# Side-chain choices at a nanobody interface

The starting design is a 118-residue nanobody: EVQLVESGGRLVRTGGSLRLSCAASGSTSSVLSYGWFRQAPGKEREVVALILLRLLITWHADFVKGRFTISRDNAKNTVYLQMNSLKPEDTAVYYCAAKTYSRSPFYWGQGTQVTVSS

Its target is a putative stabilisation protein from the Rhizobium/Agrobacterium group: MKLRYTTRALREIDEAISYIGNHSPQGADNVAVRIREALTFLREQPFAGSVTSRKNTRRFFLKPYPYTVYYRVGAGEIIIQRFRHTSRKS

Predicted structure:
């Protein structure tokens, strides 16, 4: 499966890393590693995320971080659409 | 406090290849991402490719997919844009850009002219 990104998703990933890094420089490195692991996993297991109410959109919780990856499975590819703080009251 | 200097732009024939370089200096450890943008006469500046450093993610616009590749040499603190199968439509000034925070404006280089002849 090819892994593709929207520019919005890329911006949101940078925002999350920057936010964590301002509180903990080591934390920025740790969350980056976790994000890479999650993306590799989703490429291998495209249907591992939960279905959502939006057509063809799935979500994957980035445990232990409070972030959720929203993505779509297309023909031979996965499109990462959003990377958002898991709502606890955003 | 990031300075960017592009190089490598020149005249090339249609179908040719060219590699642009962007030398980064200053507070480069704070950079989250680098990008290549281009601006043709009478058109808006548009994103060509991005690289997110901590994730090792590269992204390319659909209009260059399969032809252009962004990369980085961490030891030289240099970002590259390899451009293959060049078309006259690729004629533009190419800019290197860097972002240190998600909400900060991009730091920009001076630009390098790429001209693709028929």
């Amino acid at each position: 499966m090819k892994l593709r990104y929207t520019t919005r998703a890329l911006r949101e990933i940078d925002e999350a890393i920057s936010y964590i890094g301002n509180h903990s420089p080591q934390g920025a490195d740790n969350v980056a590693v976790r994000i890479r692991e999650a993306l590799t996993f989703l490429r291998e297991q495209p249907f591992a995320g939960s279905v959502t109410s939006r057509k063809n959109t799935r979500r994957f919780f980035l445990k232990p971080y409070p972030y959720t990856v929203y993505y779509r499975v297309g023909a031979g590819e996965i499109i990462i659409q959003r990377f958002r703080h898991t709502s606890r009251k955003s | 406090e990031v300075q960017l200097v592009e190089s490598g732009g020149r005249l090339v024939r249609t179908g040719g290849s060219l590699r642009l370089s962007c030398a980064a200096s200053g507070s480069t450890s704070s950079v989250l991402s680098y990008g290549w943008f281009r601006q043709a006469p009478g058109k808006e500046r548009e994103v060509v490719a991005l690289i997110l450093l901590r994730l090792l993610i590269t992204w390319h616009a659909d209009f260059v997919k399969g032809r252009f590749t962004i990369s980085r040499d961490n030891a030289k603190n240099t970002v590259y844009l390899q451009m293959n199968s060049l078309k006259p439509e690729d004629t533009a000034v190419y800019y290197c850009a860097a972002k240190t925070y998600s909400r900060s404006p991009f730091y920009w280089g001076q630009g390098t002219q790429v001209t693709v002849s028929s």

Numbering is sequential along each chain, not by an antibody scheme. All structures, and all gains, losses and ties described here, are computed rather than measured.

The binder's CDR2 supplies most of the interface: L52, L55, I57 and W59 cover a largely helical target surface that includes Y5, L10, I13, I17, A32 and I35. Binder S33, in CDR1, hydrogen-bonds to target D14, while binder R54 and D62 form salt bridges with target D29 and R4, respectively. Each trial mutates the template, meaning the best binder so far.

## 1. Y101H

Y101H, in CDR3, reduces predicted binding. The tyrosine only grazes target S18 and N22, yet with histidine the binder cannot be placed reliably. Those light contacts do not explain the loss.

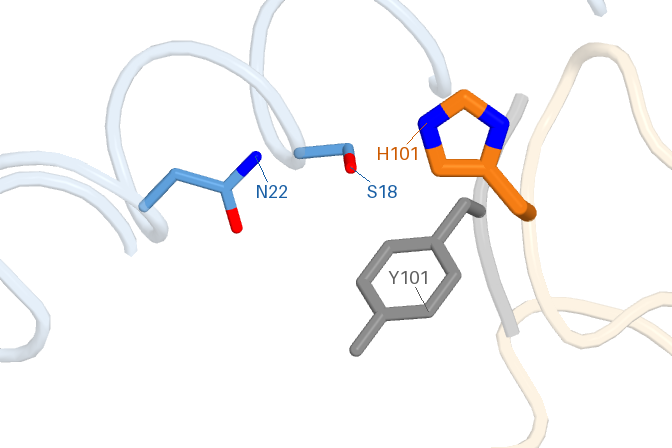
Y101H near target S18 and N22, with the old side chain gray, the new one orange and target residues blue. The close-ups each come from a single predicted structure, whose polar contacts are dashed; a bond that most other predictions lack is treated as absent in the text.

## 2. Y101F

Y101F improves predicted binding and becomes the template. Phenylalanine rests against target G21 and A28, and its backbone hydrogen-bonds to target S18. Losing the hydroxyl probably lets the ring settle over these small residues.

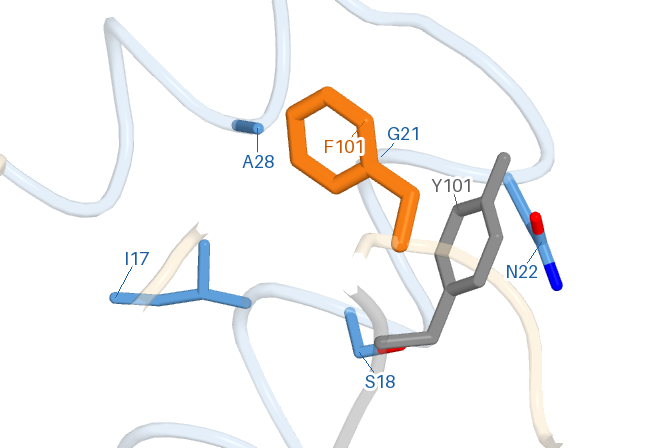
Y101F near target S18, G21 and A28, with the old binder laid onto the new pose.

## 3. T100Q

T100Q, in CDR3, underperforms badly in silico. Threonine makes only slight contact with target S18, and the glutamine variant has no dependable pose. The short, branched threonine may help shape the loop.

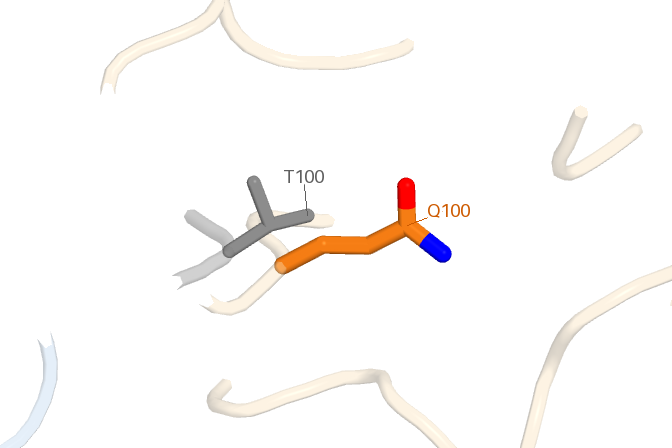
T100Q, with no target residue close enough to draw.

## 4. I57M

With I57M, in CDR2, predicted binding is sharply reduced. Isoleucine lies against target Y5 and L10, whereas methionine leaves the binder's placement uncertain. Both are hydrophobic, so shape seems to matter here.

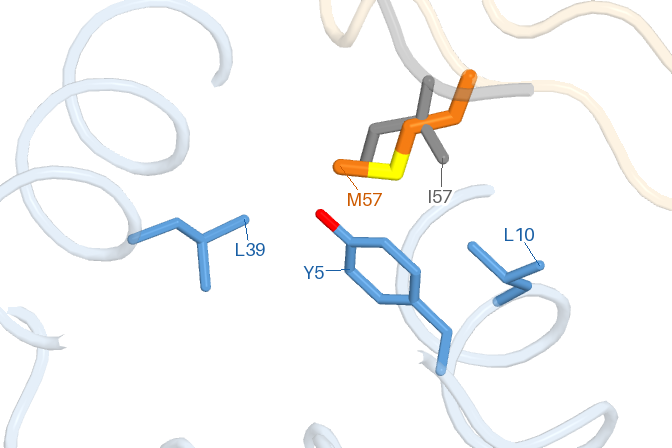
I57M beside target Y5, L10 and L39.

## 5. R54P

R54P, also in CDR2, greatly reduces predicted binding. Arginine pairs with target D29, contacts target A32 and makes a backbone hydrogen bond to target R36. No reliable complex emerges with proline, which removes the charge and may distort the loop.

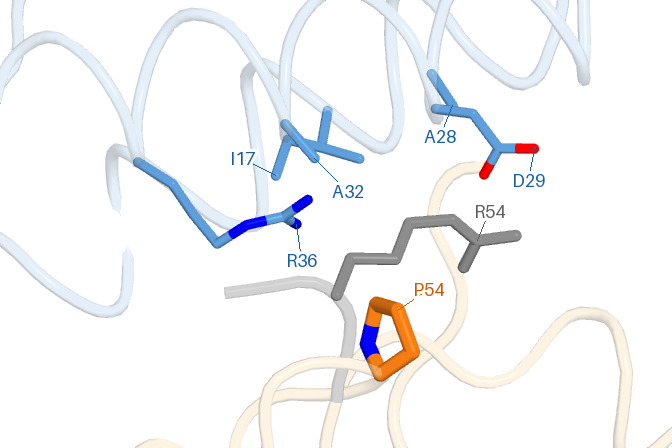
R54P laid onto the earlier design's pose, near target D29, A32 and R36.

## 6. S33H+F101Y

S33H+F101Y underperforms the template by a wide margin in silico. Histidine loses serine's hydrogen bond to target D14, and tyrosine gives up target G21 and A28. Reversing trial 2 probably costs something, but histidine's own effect is not isolated.

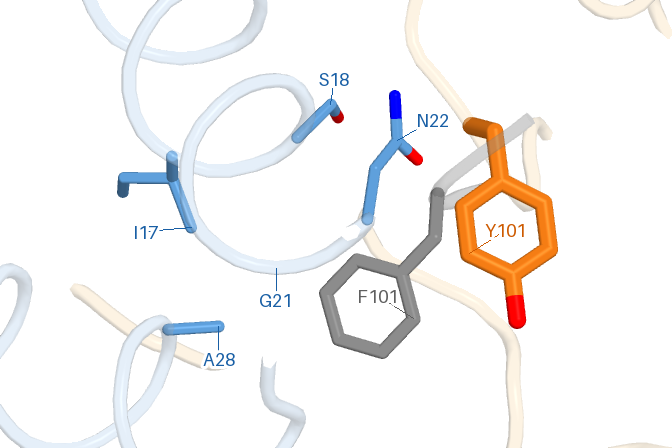
F101Y near target S18, G21, N22 and A28.

## 7. L32D+L52I

Predicted binding is much reduced by L32D+L52I, in CDR1 and CDR2. Binder L32 lies against target D14 and S18; aspartate hydrogen-bonds to that serine but brings a like charge close to D14. Isoleucine loosens position 52's contact with target L10 and D14. Either mutation could be responsible.

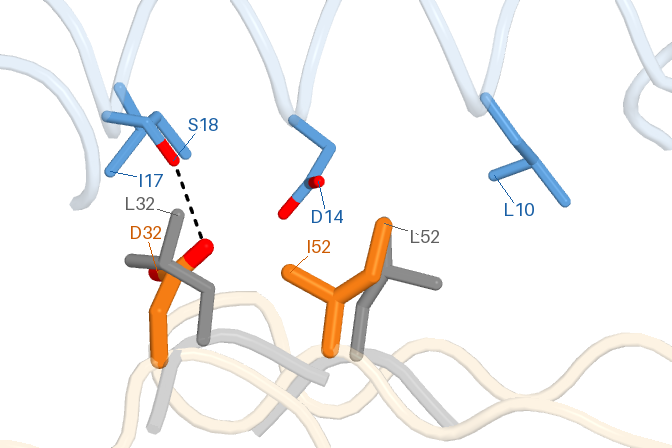
L32D+L52I among target L10, D14, I17 and S18.

## 8. I57Y

I57Y strongly reduces predicted binding. Tyrosine still meets target Y5 and L10, but binder S33 and L52 lose their contacts with target D14, and binder L55 loses target I17. The larger ring may nudge neighbouring residues out of place.

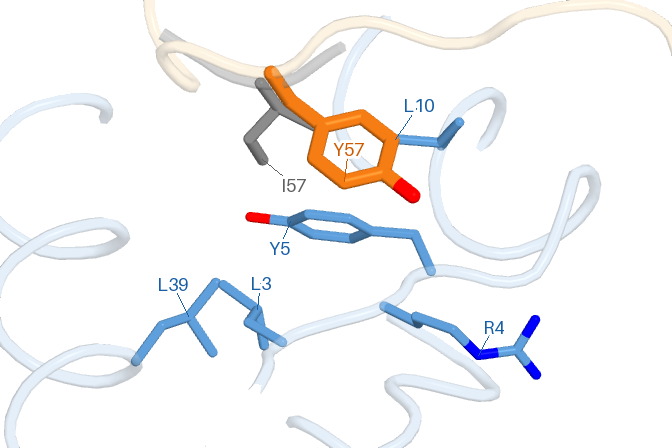
I57Y beside target Y5, L10 and L39.

## 9. L32R+S102Q

In silico, L32R+S102Q underperforms heavily. Arginine gains a salt bridge with target D14, but binder S33 loses its hydrogen bond there. Glutamine, in CDR3, stays peripheral near target N22. Arginine's bulk may be disruptive, though the two mutations cannot be separated.

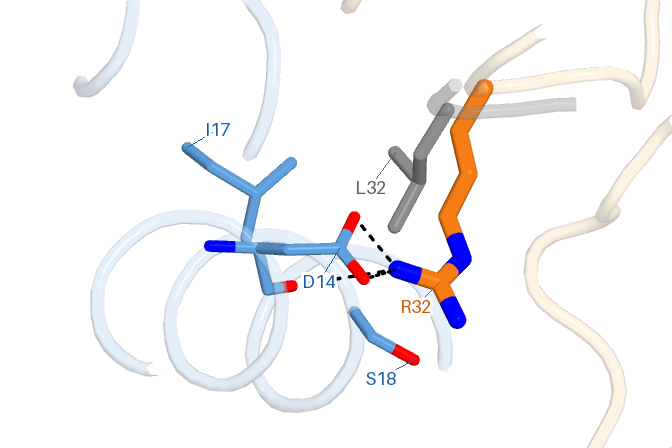
L32R near target D14, I17 and S18.

## 10. L55W

L55W, in CDR2, reduces predicted binding. Leucine nestles among target I13, I17, A32 and I35, whereas tryptophan merely brushes target R36. The pose shifts, bringing binder L53 and L56 onto parts of that patch. The indole is probably too large for leucine's site.

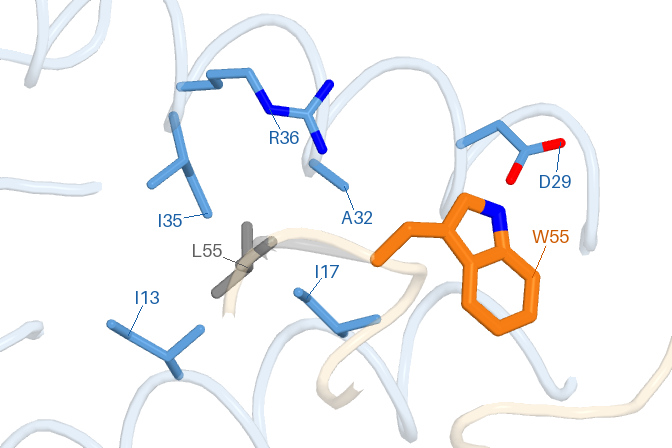
L55W among target I13, I17, A32, I35 and R36.

## 11. S102D

S102D leaves predicted binding essentially unchanged, and the template keeps serine. Both side chains only skim target S18 and N22, suggesting an edge position where a charge can remain in water.

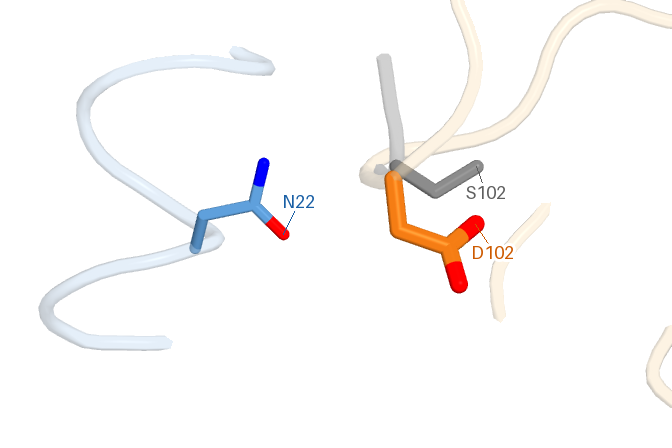
S102D near target N22.

## 12. L32V

L32V greatly improves predicted binding and is carried forward. Valine keeps leucine's contacts with target D14 and S18 and adds target I17. Binder F101 now reaches target P25, and binder T100 takes over its backbone hydrogen bond to target S18. The shorter side chain plausibly lets CDR1 and CDR3 sit closer to the helix, although binder D62 loses its salt bridge with target R4.

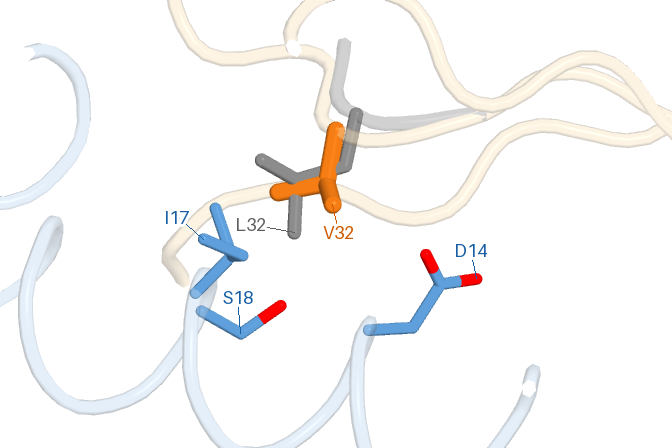
L32V near target D14, I17 and S18.

## 13. K99V+F106Y

The CDR3 pair K99V+F106Y outperforms the template in silico, and both mutations are kept. Lysine lies against target D14 and E15, while valine lightly touches target R11, D14 and S18. Position 106, previously without steady contact, now grazes target R11, and binder D62 regains its salt bridge. These modest changes do not show which mutation helps.

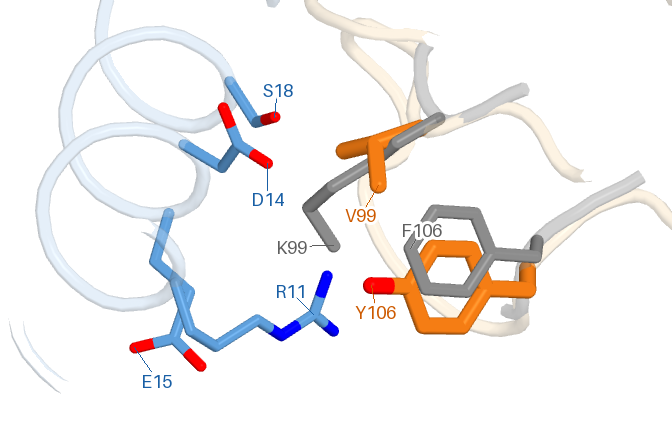
K99V+F106Y near target R11, D14, E15 and S18.

## 14. F101I

With F101I, predicted binding is greatly reduced. Phenylalanine spans target G21, N22, P25 and A28; isoleucine retains only G21. This surface appears to need a broad, flat ring as well as nonpolar character.

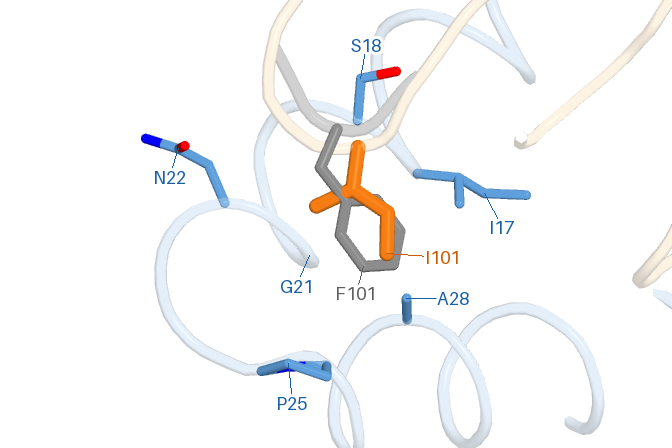
F101I beside target G21, N22, P25 and A28.

## 15. V99D

V99D underperforms severely in silico. Where valine makes light contact, aspartate presses against target D14, and binder L52 loses its contact with that residue. Repulsion between the carboxylates is the likely cause.

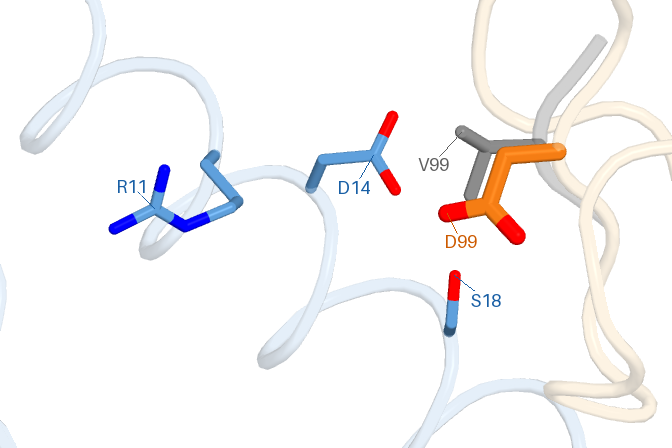
V99D near target R11, D14 and S18.

## 16. R54D

R54D sharply reduces predicted binding. Arginine lies along target A28 and A32 and pairs with target D29, while the aspartate variant yields no trustworthy pose. As with proline, that reach and positive charge are gone, and aspartate may also repel D29.

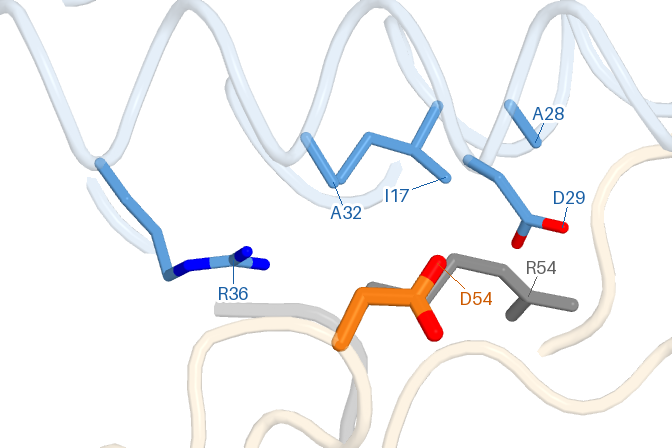
R54D laid onto the earlier design's pose, near target A28, D29 and A32.

## What this target wants

The best design carries L32V+K99V+Y101F+F106Y and far outperforms the start in silico: EVQLVESGGRLVRTGGSLRLSCAASGSTSSVVSYGWFRQAPGKEREVVALILLRLLITWHADFVKGRFTISRDNAKNTVYLQMNSLKPEDTAVYYCAAVTFSRSPYYWGQGTQVTVSS

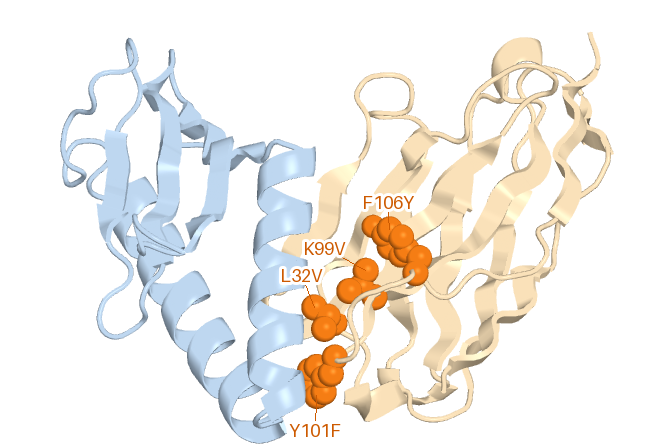
The final complex, target pale blue and binder pale orange, with side chains that differ from the start as orange spheres.

The predictions favor a closely fitted hydrophobic core: binder L55 among target I13, I17, A32 and I35, binder I57 against target Y5, and binder L50, L52 and W59 over target L10. Alongside it, they favor a compact valine at binder position 32 and a nonpolar aromatic ring at 101, covering target G21, N22, P25 and A28.

The favored polar contacts join binder R54 to target D29, binder S33 to target D14, binder W59 to the backbone of target Y5, and the backbone of binder T100 to target S18. Binder V99 and Y106 are supported only as a pair, while position 102 accepts serine or aspartate.

In the binder, the predictions argue against acidic side chains near target D14 or D29, bulky rings at 55 or 57, proline at 54, and longer, flexible replacements for the branched residues at 57 and 100.